Review of a minibinder against a cupin type-2 domain-containing protein

The target was a cupin type-2 domain-containing protein from unclassified Candidatus Saccharibacteria.

Target sequence: MDELIKAWQNYVDNLDDWQAVVKGVVPKQTQCGPVYEPPSPLPERTETFAVSDMRDVQVAYPHYHKNGETEIYFIIQGSGLTVVGGEEIPIQKGSTVVTPPDTTHFTIPEEDLVMVVINTPSFNAANIVEPHGTDPKVKFDKAQYERLKP

Starting binder sequence: SEEEEMAKLREALRLHLEIKKSDDPELIAELKLKLVEIAEHGSPNVKMFVFVALVVTRVMEEKKKHGPDAAFKFNLGDQ

All structures and binding outcomes here came from prediction, and none was measured.

Variant Leu9Phe/Phe49Asn/Val59Lys/Asp69Asn showed essentially no change in predicted affinity, so the starting design remained the current lead. Binder position 49 traded packing on target Pro41 and Leu42 for a hydrogen bond to target Arg45, while the larger Phe9 reached both of those loop residues, perhaps compensating. Binder Lys59 lay against target Ile72 and Val98 as the valine had, although the binder shifted overall.

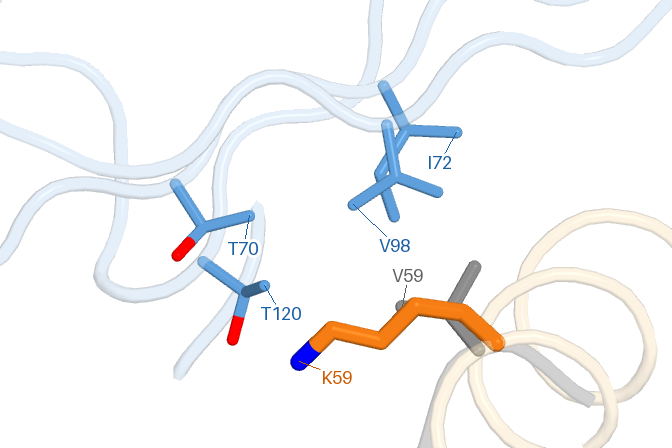
Val59Lys beside target Thr70, Ile72, Val98 and Thr120, with the old side chain gray, the new one orange and target residues blue. The close-ups each come from a single predicted structure, whose polar contacts are dashed; the text goes by what most predictions agree on, which may be fewer bonds.

In the model, Phe49Trp/Phe51Leu/Val52Asp/Val56Ala left the binder far worse at binding. Binder Val52 and Val56 had both covered target Ile118, and neither replacement did. Asp52 formed a salt bridge with target Arg45, but that probably could not pay for putting a charge on a hydrophobic surface. Binder Leu51 kept its predecessor's partners, and Trp49 stayed on target Pro41.

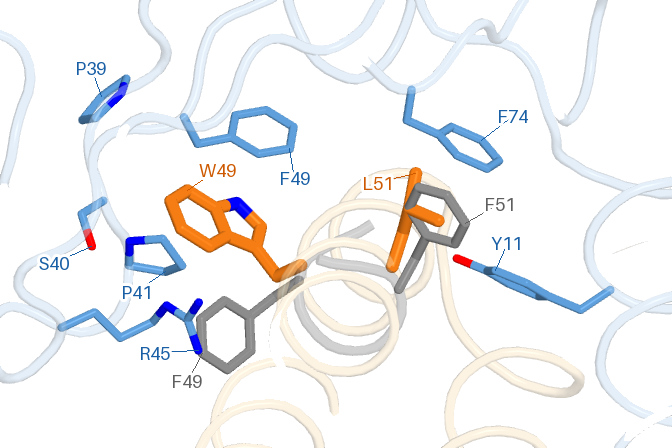
Phe51Leu and Phe49Trp with target Tyr11, Pro41, Phe49 and Phe74.

Leu35Ile/Val59Tyr/Phe72Trp/Lys73Phe was predicted to reduce affinity. Binder Phe73 still rested on target Ile89 and Val97 but could not make the lysine's hydrogen bond to the target Pro90 backbone, a possible cost. Binder Trp72 preserved the backbone pairing with target Val98. Binder Tyr59 added contacts with target Thr70 and Thr120, which did not rescue the combination.

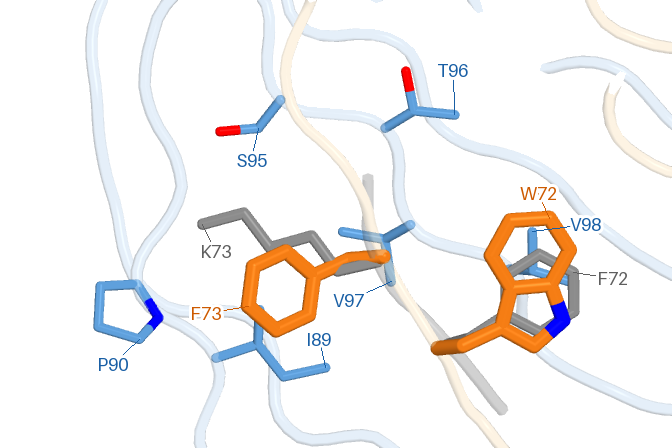
Lys73Phe and Phe72Trp with target Ile89, Pro90, Val97 and Val98.

Asn45Tyr/Phe51Tyr/Ala71Ser/Gln79Phe left computed affinity about where it was. Binder Tyr51 kept the phenylalanine's packing on target Tyr11, Leu15 and Phe74 and added a hydrogen bond to the Tyr11 backbone, so the site seemed to accept a hydroxyl. Binder Tyr45 gained target Pro38 and Phe49, while position 79 let go of target Met1. The added contacts brought no net benefit.

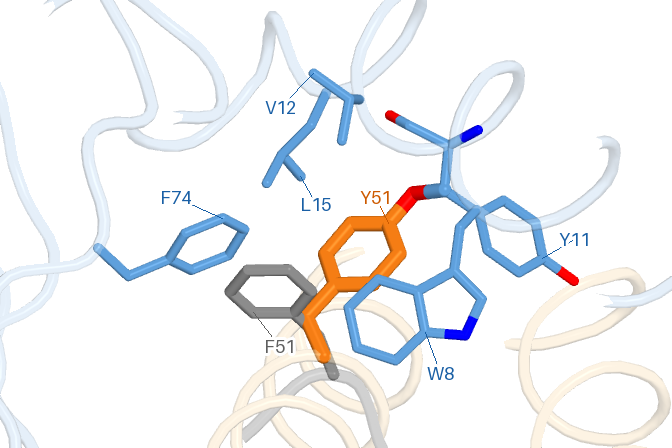
Phe51Tyr with target Trp8, Tyr11, Leu15 and Phe74.

With Leu9Gln/Ala71Gly/Phe72Leu/Phe74Met, the binder was expected to bind less well. Its short strand still paired with the backbone of target Val98 and Thr96, but flexible aliphatic side chains may have covered that sheet less effectively than flat rings. Binder Gly71 also gave up most of the alanine's contact with target Pro100.

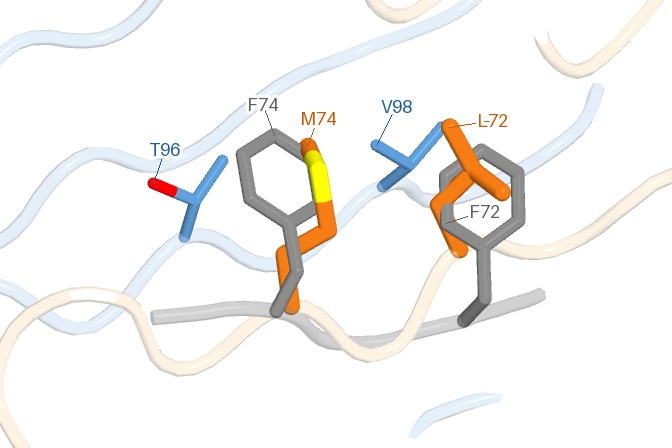
Phe74Met and Phe72Leu with target Thr96 and Val98.

Leu33Met/Asn45Ile/Phe74Asp/Leu76Val was classed as strongly affinity-reducing in the prediction. Binder Asp74 kept the backbone hydrogen bond to target Thr96 but lost the ring's packing there, suggesting that strand pairing alone was insufficient. Binder Met33 largely withdrew from target Glu3 and Leu4, and the binder moved. Its Val76 exchanged target Val12 for Phe74 and a backbone bond to Gly94.

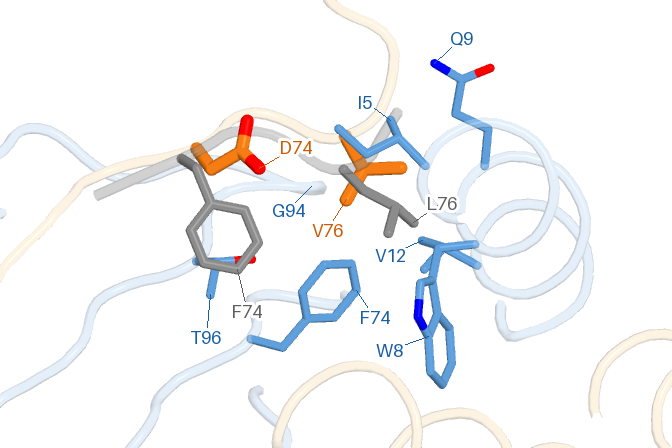
Leu76Val and Phe74Asp with target Trp8, Phe74, Gly94 and Thr96.

Variant Lys20Arg/Val52Glu/Ala70Ser/Phe74Ala gave a large loss in predicted affinity. Binder Glu52 retained packing on target Phe49 and Ile118 and formed a salt bridge with Arg45, but sat close to the like charge of target Glu47. In the shifted complex, binder His16 lost its hydrogen bond to that glutamate, though Arg20 held the salt bridge. Binder Ala74 no longer covered target Thr96, so either site could have contributed.

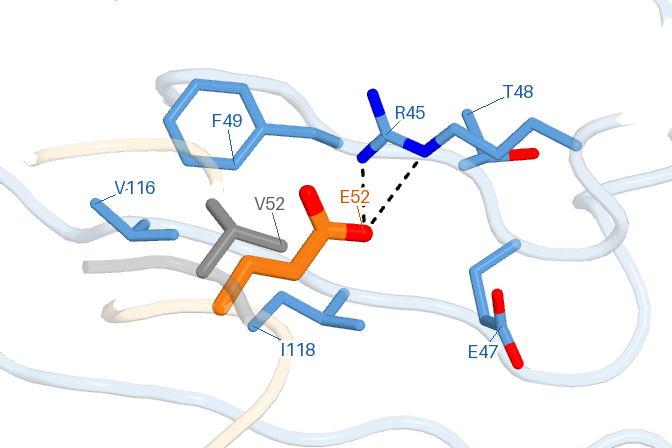
Val52Glu with target Arg45, Glu47, Phe49 and Ile118.

His16Phe/Leu35Tyr/Val55Phe/Lys73Arg appeared to make the modelled binder much weaker. Binder Phe55 reached target Ile72, Phe74 and Thr96 but left Trp8, as did neighbouring binder Leu54, so the ring may have been too bulky. Hydrogen bonds also disappeared, from binder position 16 to target Glu47 and from position 73 to the target Pro90 backbone.

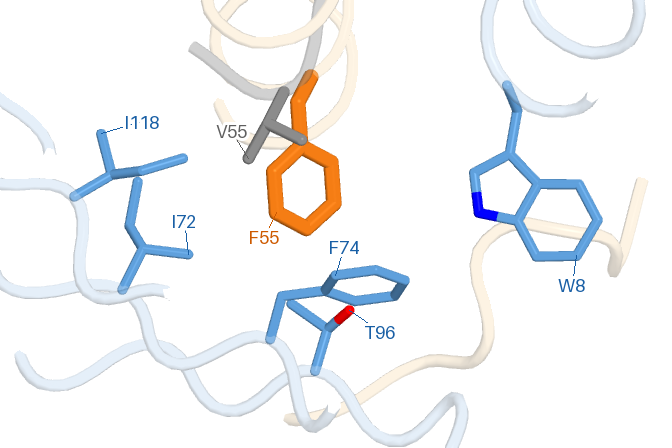
Val55Phe with target Trp8, Ile72, Phe74, Thr96 and Ile118.

The prediction for Lys20Arg/Val55Ala/Val59Tyr/Phe74Asn was a steep drop in affinity. Binder Ala55 only grazed target Trp8 and Ile118, and Asn74 offered hydrogen bonding to target Thr96 without packing. Together they probably left the hydrophobic centre underfilled. Binder Tyr59 bonded to target Thr70 while Lys63 lost that partner, making this an exchange rather than an addition.

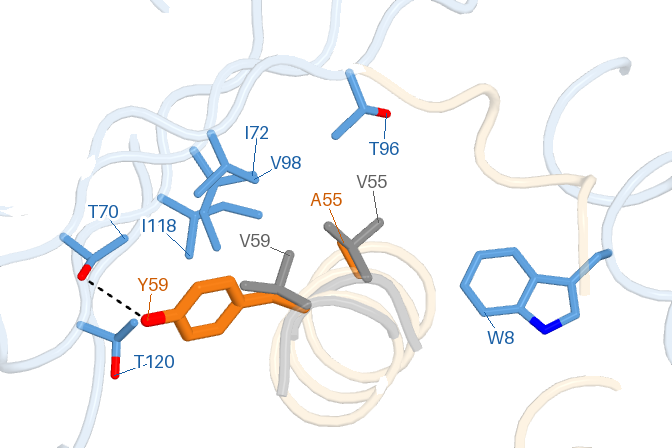
Val59Tyr and Val55Ala with target Trp8, Thr70, Ile72, Val98 and Ile118.

Val50Thr/Val59Arg/Leu76Tyr/Gln79Val also showed a large loss in computed affinity, which the contacts did not readily explain. Binder Arg59 kept target Ile72 and Val98, and Tyr76 kept target Trp8 and Val12 while adding Gln9. Binder Val79 moved from target Met1 and Ile5 to Trp8. Elsewhere, binder Lys63 lost its bond to target Thr70, and Lys73 came off target Val97.

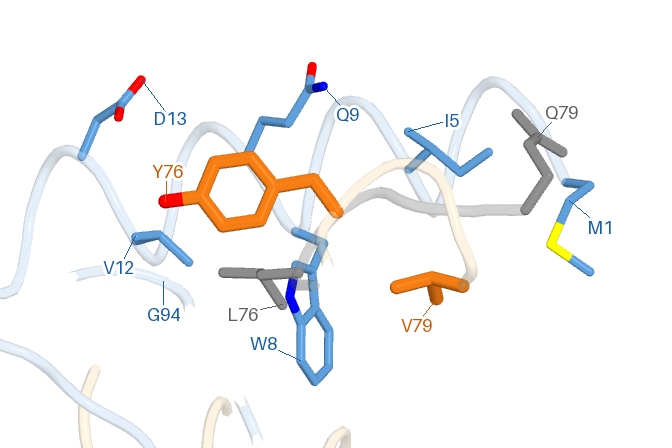
Leu76Tyr and Gln79Val with target Met1, Ile5, Trp8, Gln9 and Val12.

In the model, Leu9Lys/His16Phe/Leu35Pro/Ala39Ser left the binder worse at binding. Binder Phe16 lost the hydrogen bond to target Glu47, and Ser39 gave up the alanine's packing on target Tyr11, while Lys9 stayed on target Pro41. Proline at position 35 may also have strained the binder's second helix, since it lacks the backbone hydrogen that a helix needs.

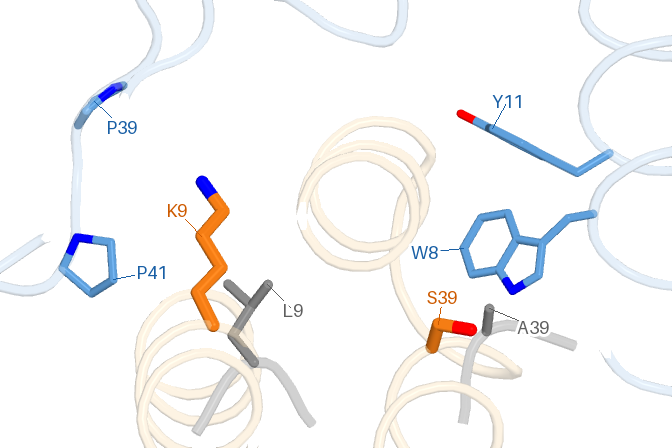
Leu9Lys and Ala39Ser with target Trp8, Tyr11, Pro39 and Pro41.

Leu9Met/Leu13Met/Lys32Ser/Asp69Glu was predicted to be affinity-neutral, and the starting design was still the current lead. The methionines reproduced the leucines' contacts along target Pro41, Leu42 and Pro43, and binder Ser32 remained against target Leu4. Position 69 still only brushed target Pro100. These peripheral sites seemed tolerant of changes that preserved their contacts.

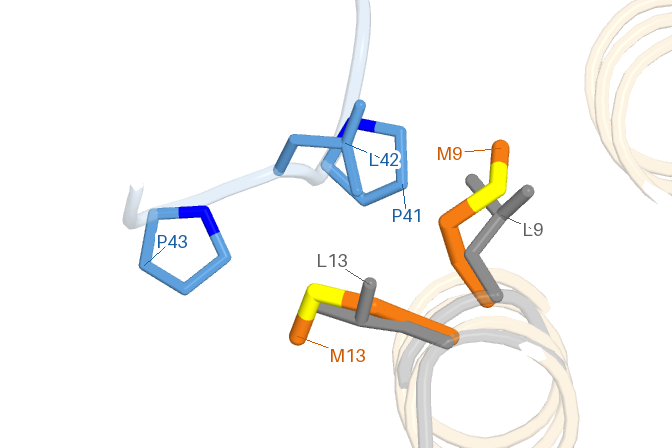
Leu13Met and Leu9Met with target Pro41, Leu42 and Pro43.

Variant Leu13His/Val55Ile/Lys63Arg/Leu76Pro gave a gain in predicted affinity and became the current lead. As the binder repositioned, its Ile55 kept target Ile118 and exchanged Trp8 for Leu4, Ile72 and Phe74. Binder Pro76 moved from target Trp8 and Val12 to Leu4, Ile5 and Phe74. An extra carbon at 55 plausibly filled space where alanine was too small and phenylalanine too large, though no mutation was tested alone. Binder Arg63 maintained the bond to target Thr70, His13 kept only target Leu42, and Lys20 gained a bond to target Thr46.

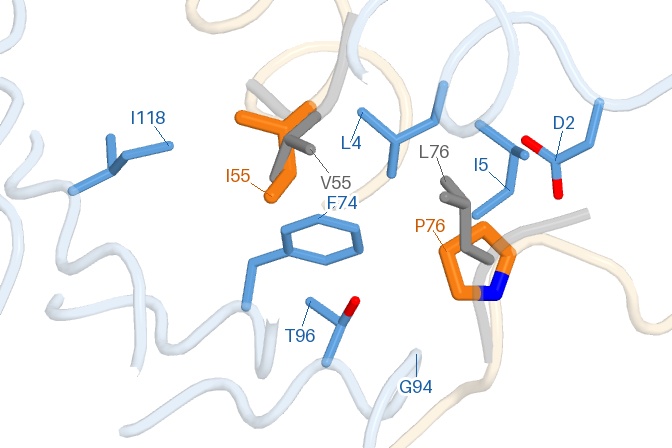
Leu76Pro and Val55Ile with target Leu4, Ile5, Phe74 and Ile118.

Relative to this new lead, Arg10Gln/Lys20Arg/Leu54Arg/Phe72Leu was expected to bind far less well. Binder Gln10 lost the arginine's salt bridge to target Glu44 and most of its contact with Leu42. Binder Arg54 brought a charge against target Trp8, and the shifted binder's Ile55 left target Leu4. Arg20 and Leu72 kept their partners, although leucine may again have been a poorer cover for target Val98.

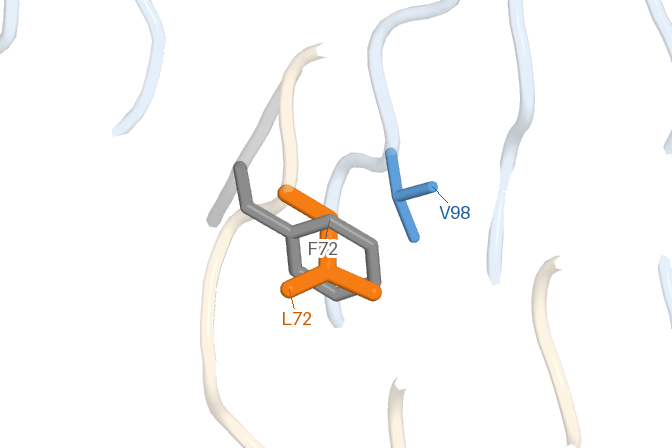
Phe72Leu with target Val98.

Leu9Ala/Arg10Tyr/Phe72Asn/Pro76Ala was classed as strongly affinity-reducing by the model. Binder Asn72 paired with the target Val98 backbone without packing on it. Binder Ala76 replaced the proline's hydrophobic contacts with a backbone bond to target Gly94. Ala9 nearly lost target Pro41 and Tyr10 could not form the salt bridge to target Glu44, so the penalty was probably shared among several sites.

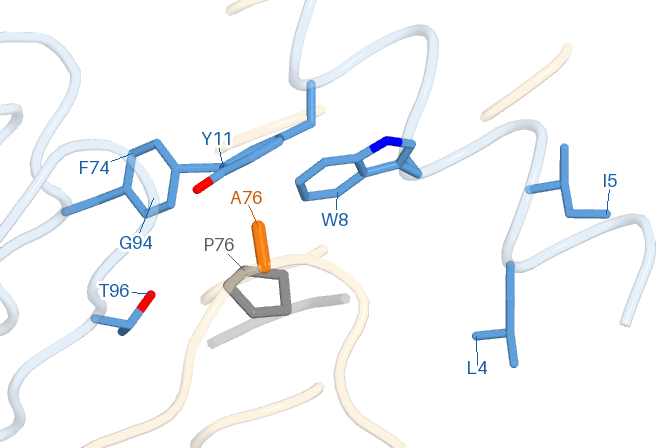
Pro76Ala with target Leu4, Ile5, Phe74 and Gly94.

Ala29Glu/Ala53Lys/His66Arg/Asp69Asn raised computed affinity and was carried forward as the current lead. Binder Ala53 had made no steady contact, whereas Lys53 lay against target Glu47 and formed a salt bridge with it. That was the likeliest contributor, though it was not isolated, since binder Glu29 and Asn69 hardly touched the target and Arg66 had no lasting contact. The binder also resettled, regaining target Leu4, Ala7 and Ala20 through Lys32, Val36 and Pro44, while its Phe51 left target Phe49 and Phe74.

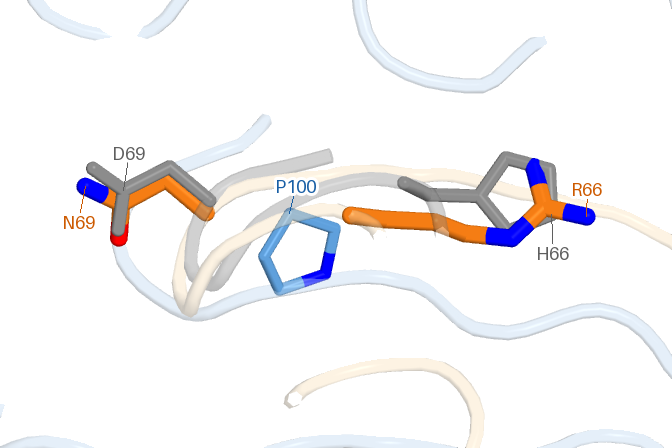
Asp69Asn and His66Arg with target Pro100.

The best design overall carried Leu13His/Ala29Glu/Ala53Lys/Val55Ile/Lys63Arg/His66Arg/Asp69Asn/Leu76Pro. It was predicted to bind far better than the starting design, with a confidently modelled interface.

Final binder sequence: SEEEEMAKLREAHRLHLEIKKSDDPELIEELKLKLVEIAEHGSPNVKMFVFVKLIVTRVMEERKKRGPNAAFKFNPGDQ

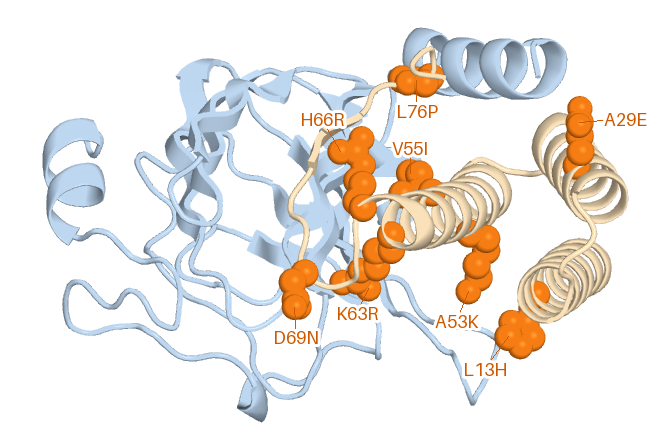
The whole final complex, with the target pale blue, the binder pale orange and side chains that differ from the start as orange spheres.

Because mutations always came in groups, the preferences at single positions remain inferences. The predictions favored a closely fitted hydrophobic face on the binder's third helix, with Met48, Phe51, Val52, Ile55 and Val59 covering target Trp8, Tyr11, Phe49, Ile72, Phe74, Val98, Val116 and Ile118. Position 55 suited a medium branched side chain, and both variants with an acid at 52 fared badly despite their salt bridges. Tyrosine at 51 and lysine at 59 appeared tolerable. Compact Pro76 fitted beside the target's first helix in the best design.

They also favored a binder strand paired with target Thr96 and Val98, carrying phenylalanines at 72 and 74 and a lysine at 73 that reached the target Pro90 backbone. Every variant that replaced one of these was predicted to bind worse, even with the pairing intact. Around target Glu47, the model preferred hydrogen-bond donors and positive charge, supplied by binder His16, Lys20 and Lys53, with Arg63 bonding to target Thr70 farther along the helix. The changes to avoid, on these predictions, were acids on the hydrophobic face, a much smaller or larger residue at 55, small or polar replacements for the strand's rings, and loss of the polar contacts to target Glu47.